User: One tyrosine catches my eye on this target, an aldehyde dehydrogenase family protein from Petrotogaceae (the sequence may be just one domain). It offers both an aromatic ring and a hydroxyl, in a helix that follows a loop rich in charged residues. The binder is an antibody Fv.
Target sequence: MKSFMKYYNEIKSLYQNQLDLTKKLGEIPNVFSRNVSKLLEMIYGEDKIDSKVISGYIEFVPDQEPYFRLKQQLIDFLGEDWENSDLSSIIGKMAKTAYNRYKRIMDDHDRTETFRLS
Starting heavy and light sequences: VH: EVQLQQSGPGLVKPSQTLSLTCAISGDSVNSDNSVWNWIRQSPSRGLEWLGRTIVPSEVSNDYAVSVKSRITINPDTSKNQFSLQLNSVTPEDTAVYYCARASILSINSLIPKKLDVWGQGTMVTVSS VL: QAVVTQPASVSGSPGQSITISCTGTSSDIGKRRSVSWYQQHPGKAPKLIIYEVSKRPSGISYRFSGSKSGNTASLTISGLQAEDEANYYCSSYAKGLSFGGGTKVTVL

The two are predicted to dock like this:
């Protein structure tokens, strides 16, 4: 079984840091799609992946596990690597990390300050 | 069969805005498999890529550095077309303008690098 | 940005093979798989004949072939015919699409 974990290990700290800097729910899908696009560019090379194009094929889906969806064009390009590697698990980990930040911002927005002034 | 039909004025005065439209048949301007480009051709500069849309994200449009400050490319899904606007034109913008589709249907590459369908061309002269 | 260089003209007799070169740097050509070739007859739009260095779109004659060695991509037209008389442009994609200056092919 082919492993791409070394590529994820190179970007995971930067990815977490970018997520930690988000302050609004709307920022998270772009941080997720850009970093998955960067991961795939590192794996396959900039001569096969146009990161601006493929970021549009990567969707953050906070409503349901595994919290992401890829368009069929990207799945077709990945081919056997999608089925016979840890790539889907790696992207799933990235999606879960994004979801955890999403939930934290949502929970902070839902908190109500008690009326303790006055 | 995919076809591109260009329209727009062939004469534009200096300092005005050049505006061209490319109508698409046989494909959709918002197709996930296609990226829509404008190219121009002049004797002095040859073929020159001007820019492209990147659907589904209009915010990520790519423009050539030489025209980036003056160019806008917009898709119009309701009319299935895309447009070129080039502001503040000079006689150096005189050229034949082409729209073109770049296909992404390669199983081995997700780079929209093959311009497989071209419009007929529009000669645009910038002159007083 | 990317600068790719082609000869201004190439000529050949009917039935012969000719080759057109497209030379750039390592970053423009040598490391790129995204080299394409276009044919343009007078008054017509360019037509894609080779993409990804050596692939032919459907409907393009196998008389057209492409290759790359080092920093030079090459288009070869075998069995030269009168209708091959046209301008030929290479292109490379790096940070945008770049075209060579074009090569006029003359059939003698």
């Amino acid at each position: 079984m082919k492993s791409f974990m070394k590529y994820y290990n190179e970007i995971k700290s930067l990815y977490q840091n970018q997520l930690d800097l988000t302050k609004k729910l709307g920022e998270i899908p772009n941080v997720f799609s850009r970093n998955v696009s960067k991961l795939l560019e590192m794996i396959y090379g900039e001569d096969k992946i146009d990161s601006k194009v493929i970021s549009g094929y990567i969707e953050f889906v906070p409503d349901q596990e595994p919290y992401f969806r890829l368009k069929q064009q990207l799945i077709d390009f990945l081919g056997e690597d999608w089925e016979n590697s840890d790539l889907s698990s790696i992207i799933g980990k990235m999606a879960k990390t994004a979801y955890n930040r999403y939930k934290r911002i949502m929970d902070d927005h839902d908190r109500t300050e008690t009326f303790r002034l006055s | 069969e995919v076809q591109l039909q260009q329209s727009g004025p062939g004469l534009v005065k200096p300092s005005q805005t050049l505006s061209l439209t490319c109508a698409i048949s046989g494909d959709s301007v918002n197709s996930d498999n296609s990226v829509w480009n404008w190219i121009r051709q002049s004797p002095s500069r040859g073929l020159e890529w001007l820019g492209r849309t990147i659907v589904p994200s209009e915010v990520s449009n790519d423009y050539a550095v030489s025209v980036k400050s003056r160019i806008t490319i917009n898709p119009d899904t309701s009319k299935n077309q895309f447009s070129l606007q080039l502001n503040s034109v000079t006689p150096e913008d005189t050229a034949v303008y082409y729209c073109a589709r770049a296909s992404i249907l390669s199983i081995n590459s997700l780079i929209p690098k093959k311009l497989d369908v071209w419009g007929q061309g529009t000669m645009v002269t910038v002159s007083s | 940005q990317a600068v790719v260089t082609q000869p201004a003209s190439v000529s050949g007799s009917p039935g012969q093979s000719i080759t057109i070169s497209c030379t750039g740097t390592s970053s423009d050509i040598g490391k790129r798989r995204s080299v394409s070739w276009y044919q343009q007859h007078p008054g017509k739009a360019p037509k894609l004949i080779i993409y990804e260095v050596s692939k032919r779109p459907s409907g393009i004659s196998y008389r057209f072939s492409g290759s790359k060695s080092g920093n030079t991509a090459s288009l070869t037209i075998s069995g030269l015919q009168a209708e091959d008389e046209a301008n030929y442009y290479c292109s490379s994609y790096a940070k945008g699409l770049s075209f060579g200056g074009g090569t006029k092919v003359t059939v003698l």
How does the antibody meet that tyrosine?

Model: It is target Tyr57, counting sequentially along each chain, as I do for the antibody too. In the starting model, heavy Leu110 in CDR-H3 packs on it and on target Ile54, Leu74 and Phe77, while the backbone of heavy Asp32 in CDR-H1 hydrogen-bonds to it. Charged pairs surround this greasy patch: heavy Asp32 with target Lys71, heavy Arg52 with target Asp50, and heavy Asp62 with target Lys52. Both the structures and the outcomes here come from a prediction model, and no experiment has tested them.

User: Take the starting design as the template. What does a double mutant do, with heavy Asp32 to Gly in CDR-H1 and heavy Ser109 to Gly in CDR-H3?

Model: Computed binding goes down, so the template stays. Asp32 forms a salt bridge with target Lys71, and Ser109 sits lightly against target Asp47, Lys48 and Phe77. The model doesn't place the mutant confidently, so its new contacts can't be read. Glycine has no side chain to carry a charge, so losing the Lys71 salt bridge may contribute, but the two mutations aren't separated.

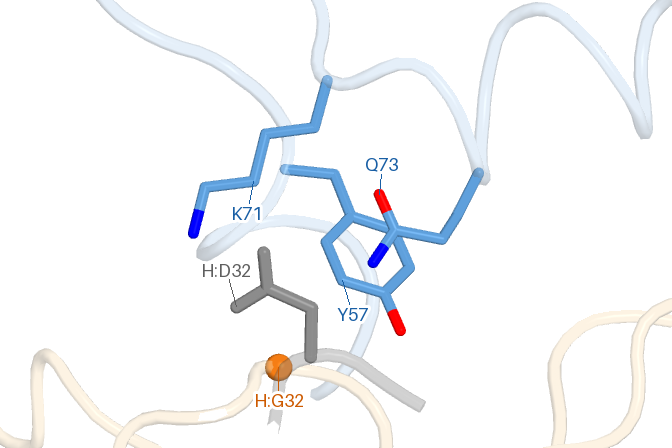
Heavy Asp32 to Gly, with the old side chain in gray, the new residue in orange and target Tyr57, Lys71 and Gln73 in blue. Here and below, any dashes link polar atoms that lie close in one sampled model; the text goes by what most predictions agree on, which may be fewer bonds.

User: What about heavy Asp32 to Tyr together with heavy Leu110 to Lys?

Model: This mutant is inferior by the score, and the template is kept. Tyrosine can't supply the negative charge that Asp32 offers target Lys71. Lysine brings a positive charge to a place where Leu110 packs on target Ile54, Tyr57, Leu74 and Phe77. Either change could plausibly hurt, and with no trustworthy pose for the pair, the blame can't be divided.

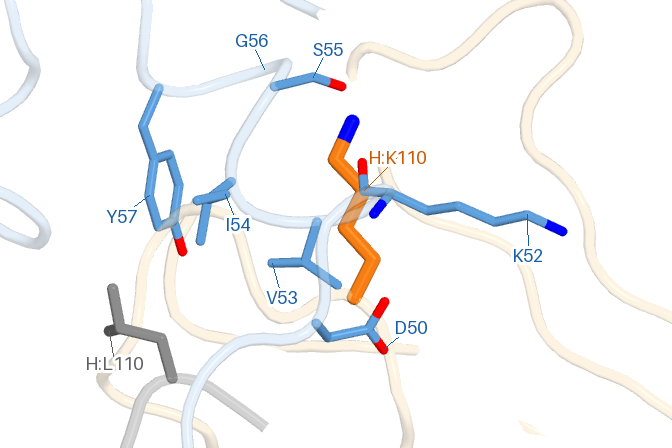
Heavy Leu110 to Lys, laid onto the earlier design's pose, near target Asp50, Lys52, Val53, Ile54, Ser55, Gly56 and Tyr57.

User: And heavy Ser109 to Lys on its own?

Model: Predicted binding is weaker, so Ser109 remains. This serine only grazes target Asp47, Lys48 and Phe77. The lysine's own contacts stay uncertain, because the model isn't sure of the pose. A likely factor is size: a long, charged chain replaces a small one in a spot that already has target side chains close by.

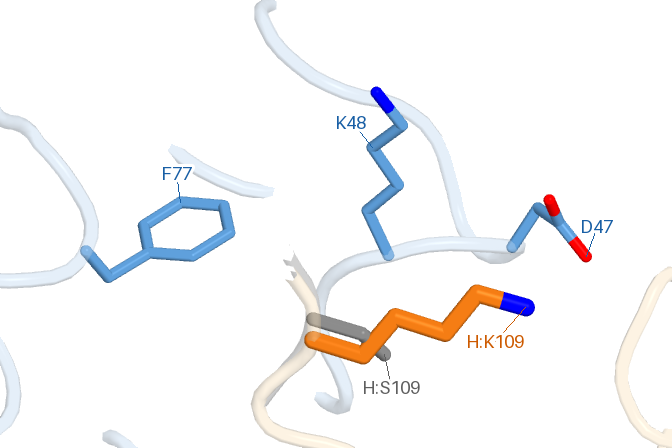
Heavy Ser109 to Lys, beside target Asp47, Lys48 and Phe77.

User: Next to Asp32 in CDR-H1 is heavy Asn33. What if it becomes His?

Model: The mutant is predicted to bind more weakly, and the template doesn't change. Asn33 hydrogen-bonds to target Gln73, a natural match between two polar amide side chains. Histidine can also hydrogen-bond, but it is a bulkier ring and may not fit the same space. That is only an inference, since the mutant's pose is unreliable.

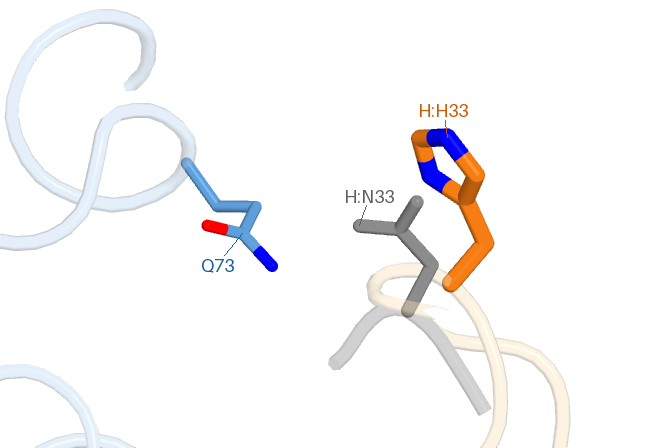
Heavy Asn33 to His, facing target Gln73.

User: Then two CDR-H3 mutations at once: heavy Ile104 to Thr and heavy Leu110 to Phe.

Model: By the score this pair is inferior, and neither mutation is carried forward. Ile104 lies loosely against target Val53 and Tyr57, where threonine would be more polar. Leu110 is the residue buried among target Ile54, Tyr57, Leu74 and Phe77, and phenylalanine keeps the greasy character but is larger. The model settles on no clear arrangement, so the pair can't tell us which change matters.

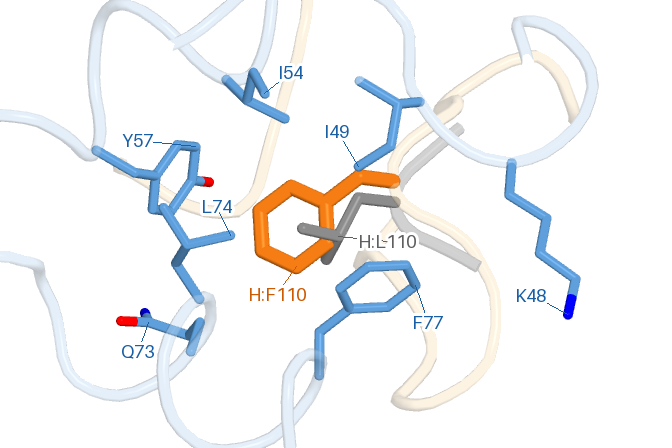
Heavy Leu110 to Phe, near target Lys48, Ile49, Ile54, Tyr57, Gln73, Leu74 and Phe77.

User: On the light chain, what does Tyr93 to Val do in CDR-L3?

Model: Computed binding is about the same, so the template keeps its tyrosine. Light Tyr93 hydrogen-bonds to target Asp50, and valine, which has no polar group to replace that bond, makes no lasting contact. The bond therefore seems to add little in this model, perhaps because heavy Arg52 already pairs with the same aspartate.

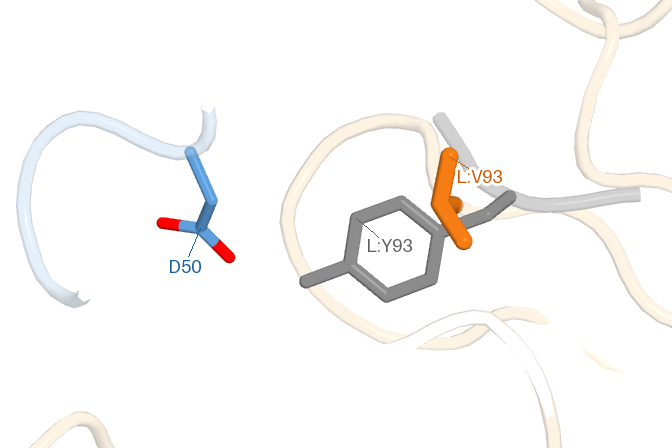
Light Tyr93 to Val, near target Asp50.

User: Back in CDR-H3, how does heavy Ser109 to Glu with heavy Leu110 to Asn turn out?

Model: Predicted binding is weaker again, and the template stands. Asparagine is polar where Leu110 packs against greasy target side chains, a poor chemical match. Glutamate puts a longer, negatively charged chain where Ser109 lies near target Asp47, Lys48 and Phe77. The mutant's pose is too uncertain to show how either one settles, and the pair leaves their shares unknown.

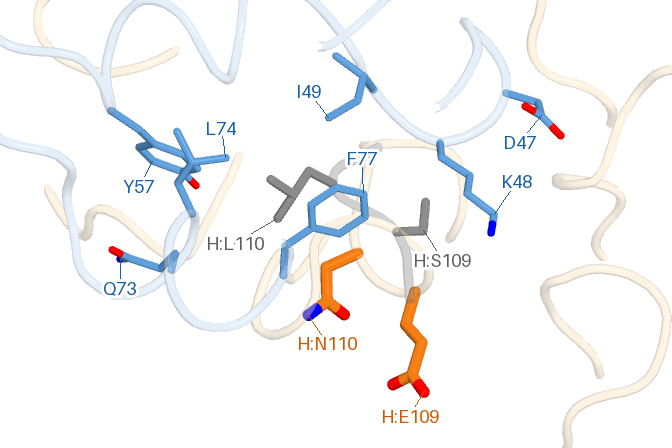
Heavy Ser109 to Glu and heavy Leu110 to Asn, laid onto the earlier design's pose, near target Asp47, Lys48, Ile49, Tyr57, Gln73, Leu74 and Phe77.

User: Moving to CDR-H2, what about heavy Pro56 to Phe with heavy Ser57 to Ala?

Model: This double mutant is superior by a large margin in the score, and it becomes the new template with both mutations. Pro56 only skims target Lys71, whereas Phe56 packs on target Val53, Gly56 and Tyr57. Ser57 has no steady contact, and Ala57 comes lightly near target Lys52, Ser55 and Gly56. A large aromatic ring covering a greasy surface is a reasonable explanation, though this pair alone can't assign the credit.

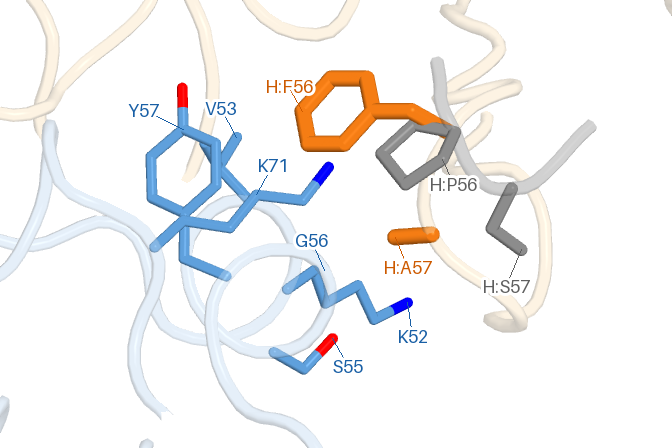
Heavy Pro56 to Phe and heavy Ser57 to Ala, near target Lys52, Val53, Ser55, Gly56, Tyr57 and Lys71.

User: With that template, what happens when heavy Ala57 becomes Thr?

Model: Computed binding goes down, so Ala57 stays. Threonine loses the light contacts with target Lys52, Ser55 and Gly56 and touches target Lys71 instead. Elsewhere, heavy Asp32 now packs on target Lys71 and heavy Ile104 on target Tyr57, yet these gains don't rescue the score. Threonine's extra bulk may disturb a place that suits a small residue.

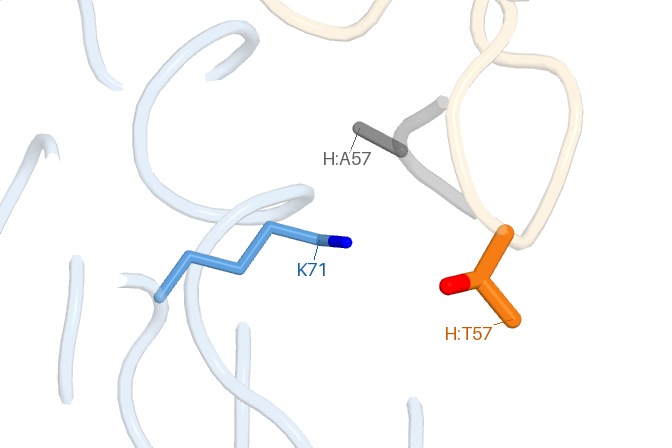
Heavy Ala57 to Thr, with the old binder laid onto the new pose, near target Lys71.

User: Heavy Leu110 to Ile looks like a gentle swap. Is it?

Model: Not by the score: the mutant is predicted to bind more weakly, and Leu110 is retained. The backbone bonds to target Lys48 and Asp50 persist, as does the packing on target Ile54, Tyr57, Leu74 and Phe77. Only the packing on target Ile49 disappears. Isoleucine is just as greasy but branches differently, so side-chain shape may matter here as well as polarity.

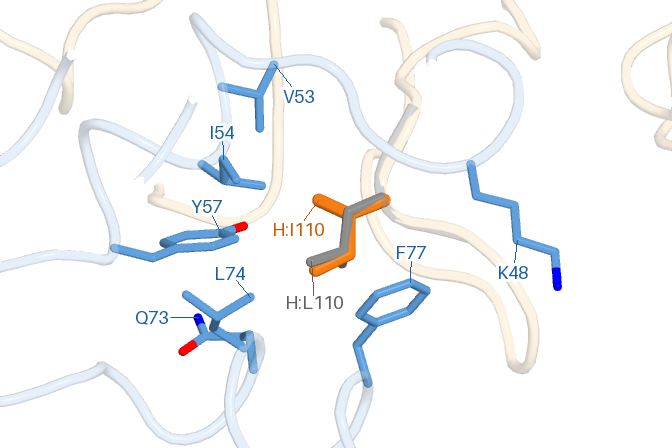
Heavy Leu110 to Ile, near target Lys48, Val53, Ile54, Tyr57, Gln73, Leu74 and Phe77.

User: What does heavy Val35 to Phe do, at the end of CDR-H1?

Model: Predicted binding is much weaker, and the template keeps Val35. The valine lightly touches target Val53, and the phenylalanine does pack on it. Heavy Ile107 also gains packing on target Asp76. In exchange, heavy Ile54 loses its packing on target Lys52, heavy Ile104 on target Val53, and heavy Pro112 on target Asp50. The larger ring probably pushes its neighbors out of a good fit.

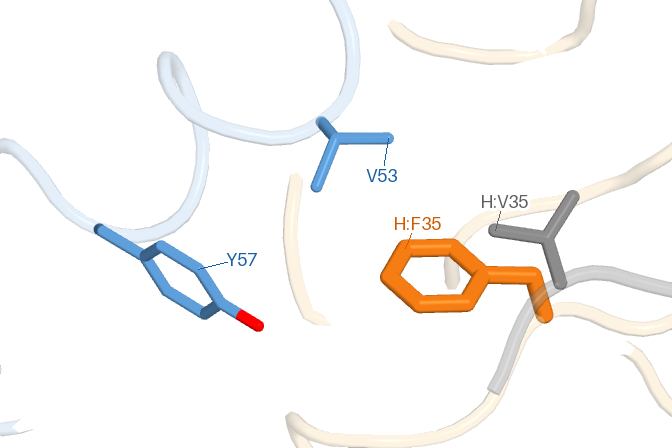
Heavy Val35 to Phe, near target Val53 and Tyr57.

User: And a CDR-H3 pair, heavy Ile111 to Val with heavy Pro112 to Lys?

Model: This one is far inferior by the score, so neither mutation is kept. Val111 still packs on target Asp47, Lys48 and Ile49, as Ile111 does. Lys112 keeps the packing on target Val53 and gains a hydrogen bond to target Tyr57, but loses the packing on target Asp50. Heavy Ile104 also drops its packing on target Val53, and the backbone of heavy Leu110 loses its bond to that of target Asp50. Those losses may outweigh the new bond, but the pair doesn't show which mutation causes them.

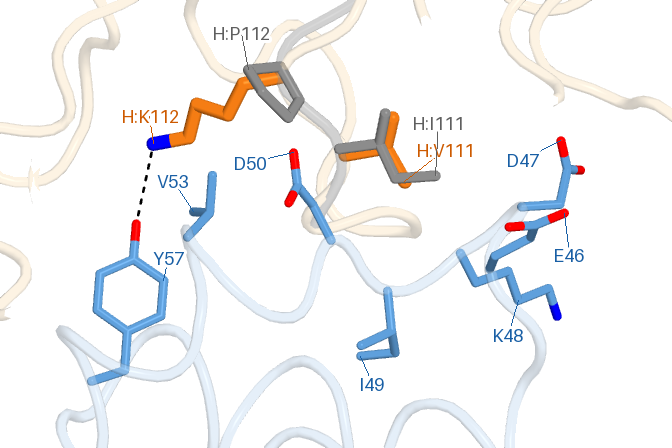
Heavy Ile111 to Val and heavy Pro112 to Lys, near target Glu46, Asp47, Lys48, Ile49, Asp50, Val53 and Tyr57.

User: On the light chain again, what about Lys31 to Asp in CDR-L1?

Model: Computed binding goes up, plainly though not dramatically, and light Asp31 joins the template. The contacts don't explain it. Lys31 only brushes target Asp47, Asp31 has no steady contact at all, and neighboring light Arg32 even loses a salt bridge with target Glu46. It is safer to leave the cause open.

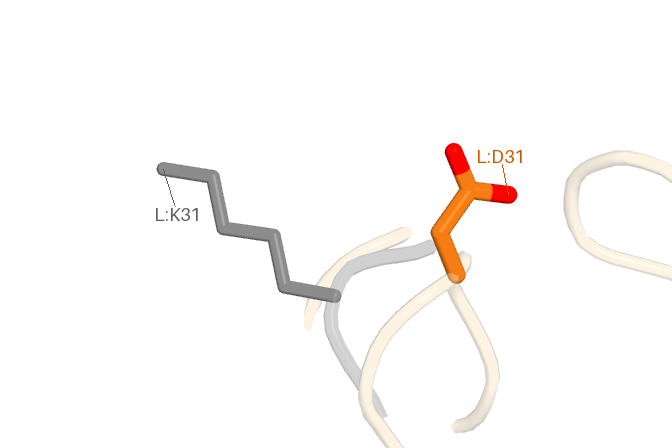
Light Lys31 to Asp, with no target residue close enough to be drawn.

User: Now heavy Leu110 to Phe alone, on this updated template?

Model: The mutant is predicted to bind more weakly, so leucine holds its place. Phenylalanine keeps the backbone bonds to target Lys48 and Asp50 and all the greasy packing, and adds packing on target Gln73. However, heavy Asn33 loses its hydrogen bond to that same glutamine. The bigger ring may be crowding out a polar contact.

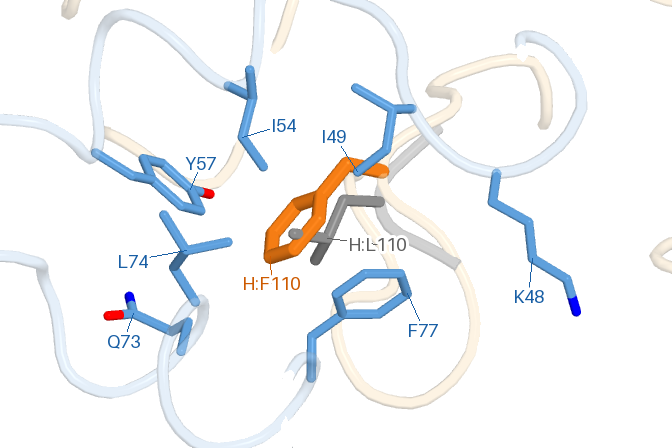
Heavy Leu110 to Phe, near target Lys48, Ile49, Ile54, Tyr57, Gln73, Leu74 and Phe77.

User: In CDR-H2, how does heavy Ile54 to Val with heavy Asn61 to Trp fare?

Model: Predicted binding is much weaker, and the template is unchanged. Val54, being smaller, keeps its packing on target Val53 but not on target Lys52. The backbone of Trp61 gains a bond to Lys52, and heavy Glu58 gains one to target Asn30. Against that, heavy Val59 loses its packing on Lys52, and heavy Ser60 loses both its backbone and side-chain bonds there. Weaker engagement of this lysine is a plausible cause, without singling out either mutation.

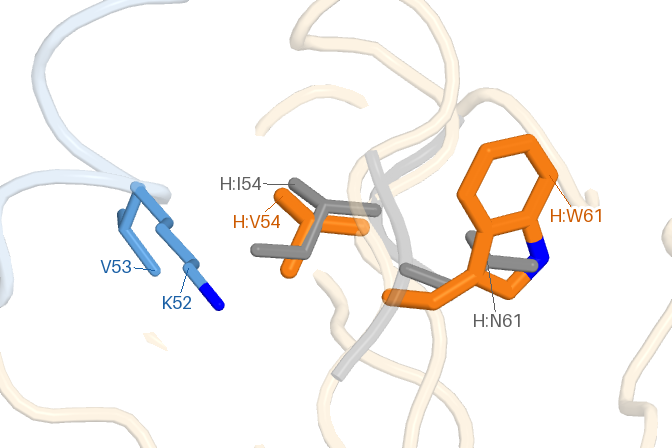
Heavy Ile54 to Val and heavy Asn61 to Trp, near target Lys52 and Val53.

User: What if heavy Phe56 goes back to Pro, with everything else in the template left alone?

Model: By the score this mutant is far inferior, so Phe56 stays. Proline packs only on target Gly56, losing target Val53 and Tyr57. Heavy Asp32 loses a hydrogen bond to target Gln73, heavy Val59 its packing on target Lys52, and heavy Ser60 its backbone bond to Lys52. This single change isolates position 56, and it suggests that the aromatic ring accounts for much of the earlier gain.

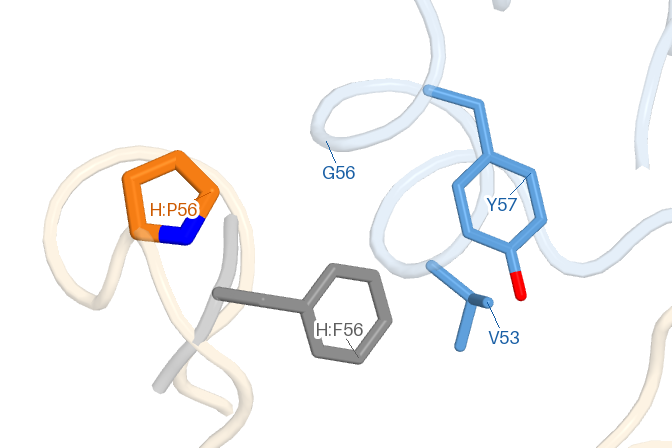
Heavy Phe56 to Pro, near target Val53, Gly56 and Tyr57.

User: So which design finishes best?

Model: The template carrying heavy Pro56 to Phe, heavy Ser57 to Ala and light Lys31 to Asp. Its predicted binding is far stronger than that of the starting design, and its modelled interface is confident.
Final heavy and light sequences: VH: EVQLQQSGPGLVKPSQTLSLTCAISGDSVNSDNSVWNWIRQSPSRGLEWLGRTIVFAEVSNDYAVSVKSRITINPDTSKNQFSLQLNSVTPEDTAVYYCARASILSINSLIPKKLDVWGQGTMVTVSS VL: QAVVTQPASVSGSPGQSITISCTGTSSDIGDRRSVSWYQQHPGKAPKLIIYEVSKRPSGISYRFSGSKSGNTASLTISGLQAEDEANYYCSSYAKGLSFGGGTKVTVL

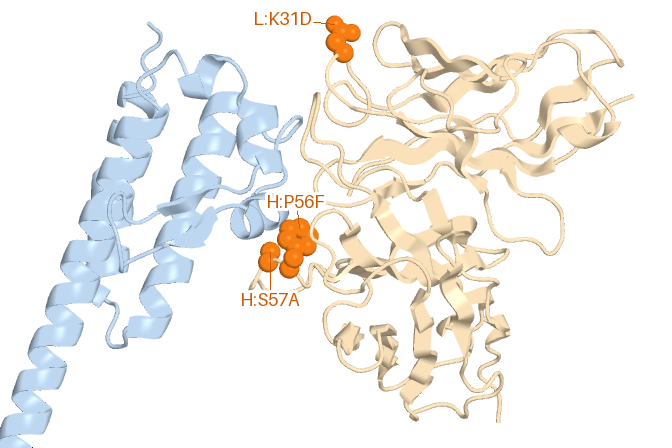
The whole final complex, with the target in pale blue, the binder in pale orange and the side chains that differ from the start as orange spheres.

User: What does this target want from a binder?

Model: The predictions favor a greasy center with polar and charged contacts around it. At heavy 56, they favor a large aromatic such as phenylalanine over target Val53, Gly56 and Tyr57; proline does far worse. Beside it, heavy 57 seems to prefer a small residue: alanine sits in the best design and threonine is weaker, though alanine is never compared directly with serine.

Heavy 110 calls for leucine. Isoleucine and phenylalanine are each weaker alone, so greasiness isn't enough, and lysine and asparagine also fail to help, though only in pairs. Avoid lysine at heavy 109, histidine at heavy 33 and especially phenylalanine at heavy 35, where serine, asparagine and valine serve better.

Keeping an acid at heavy 32 for target Lys71 is sensible, but its replacements were only seen alongside other mutations. The same doubt covers heavy 54, 104, 111 and 112, where the original greasy residues are the safer choice. Heavy Arg52 facing target Asp50, and heavy Ser60 and Asp62 facing target Lys52, are worth keeping too, though none is varied here.

The light chain looks more forgiving: valine at 93 changes little, and aspartate at 31 helps for reasons the contacts don't reveal.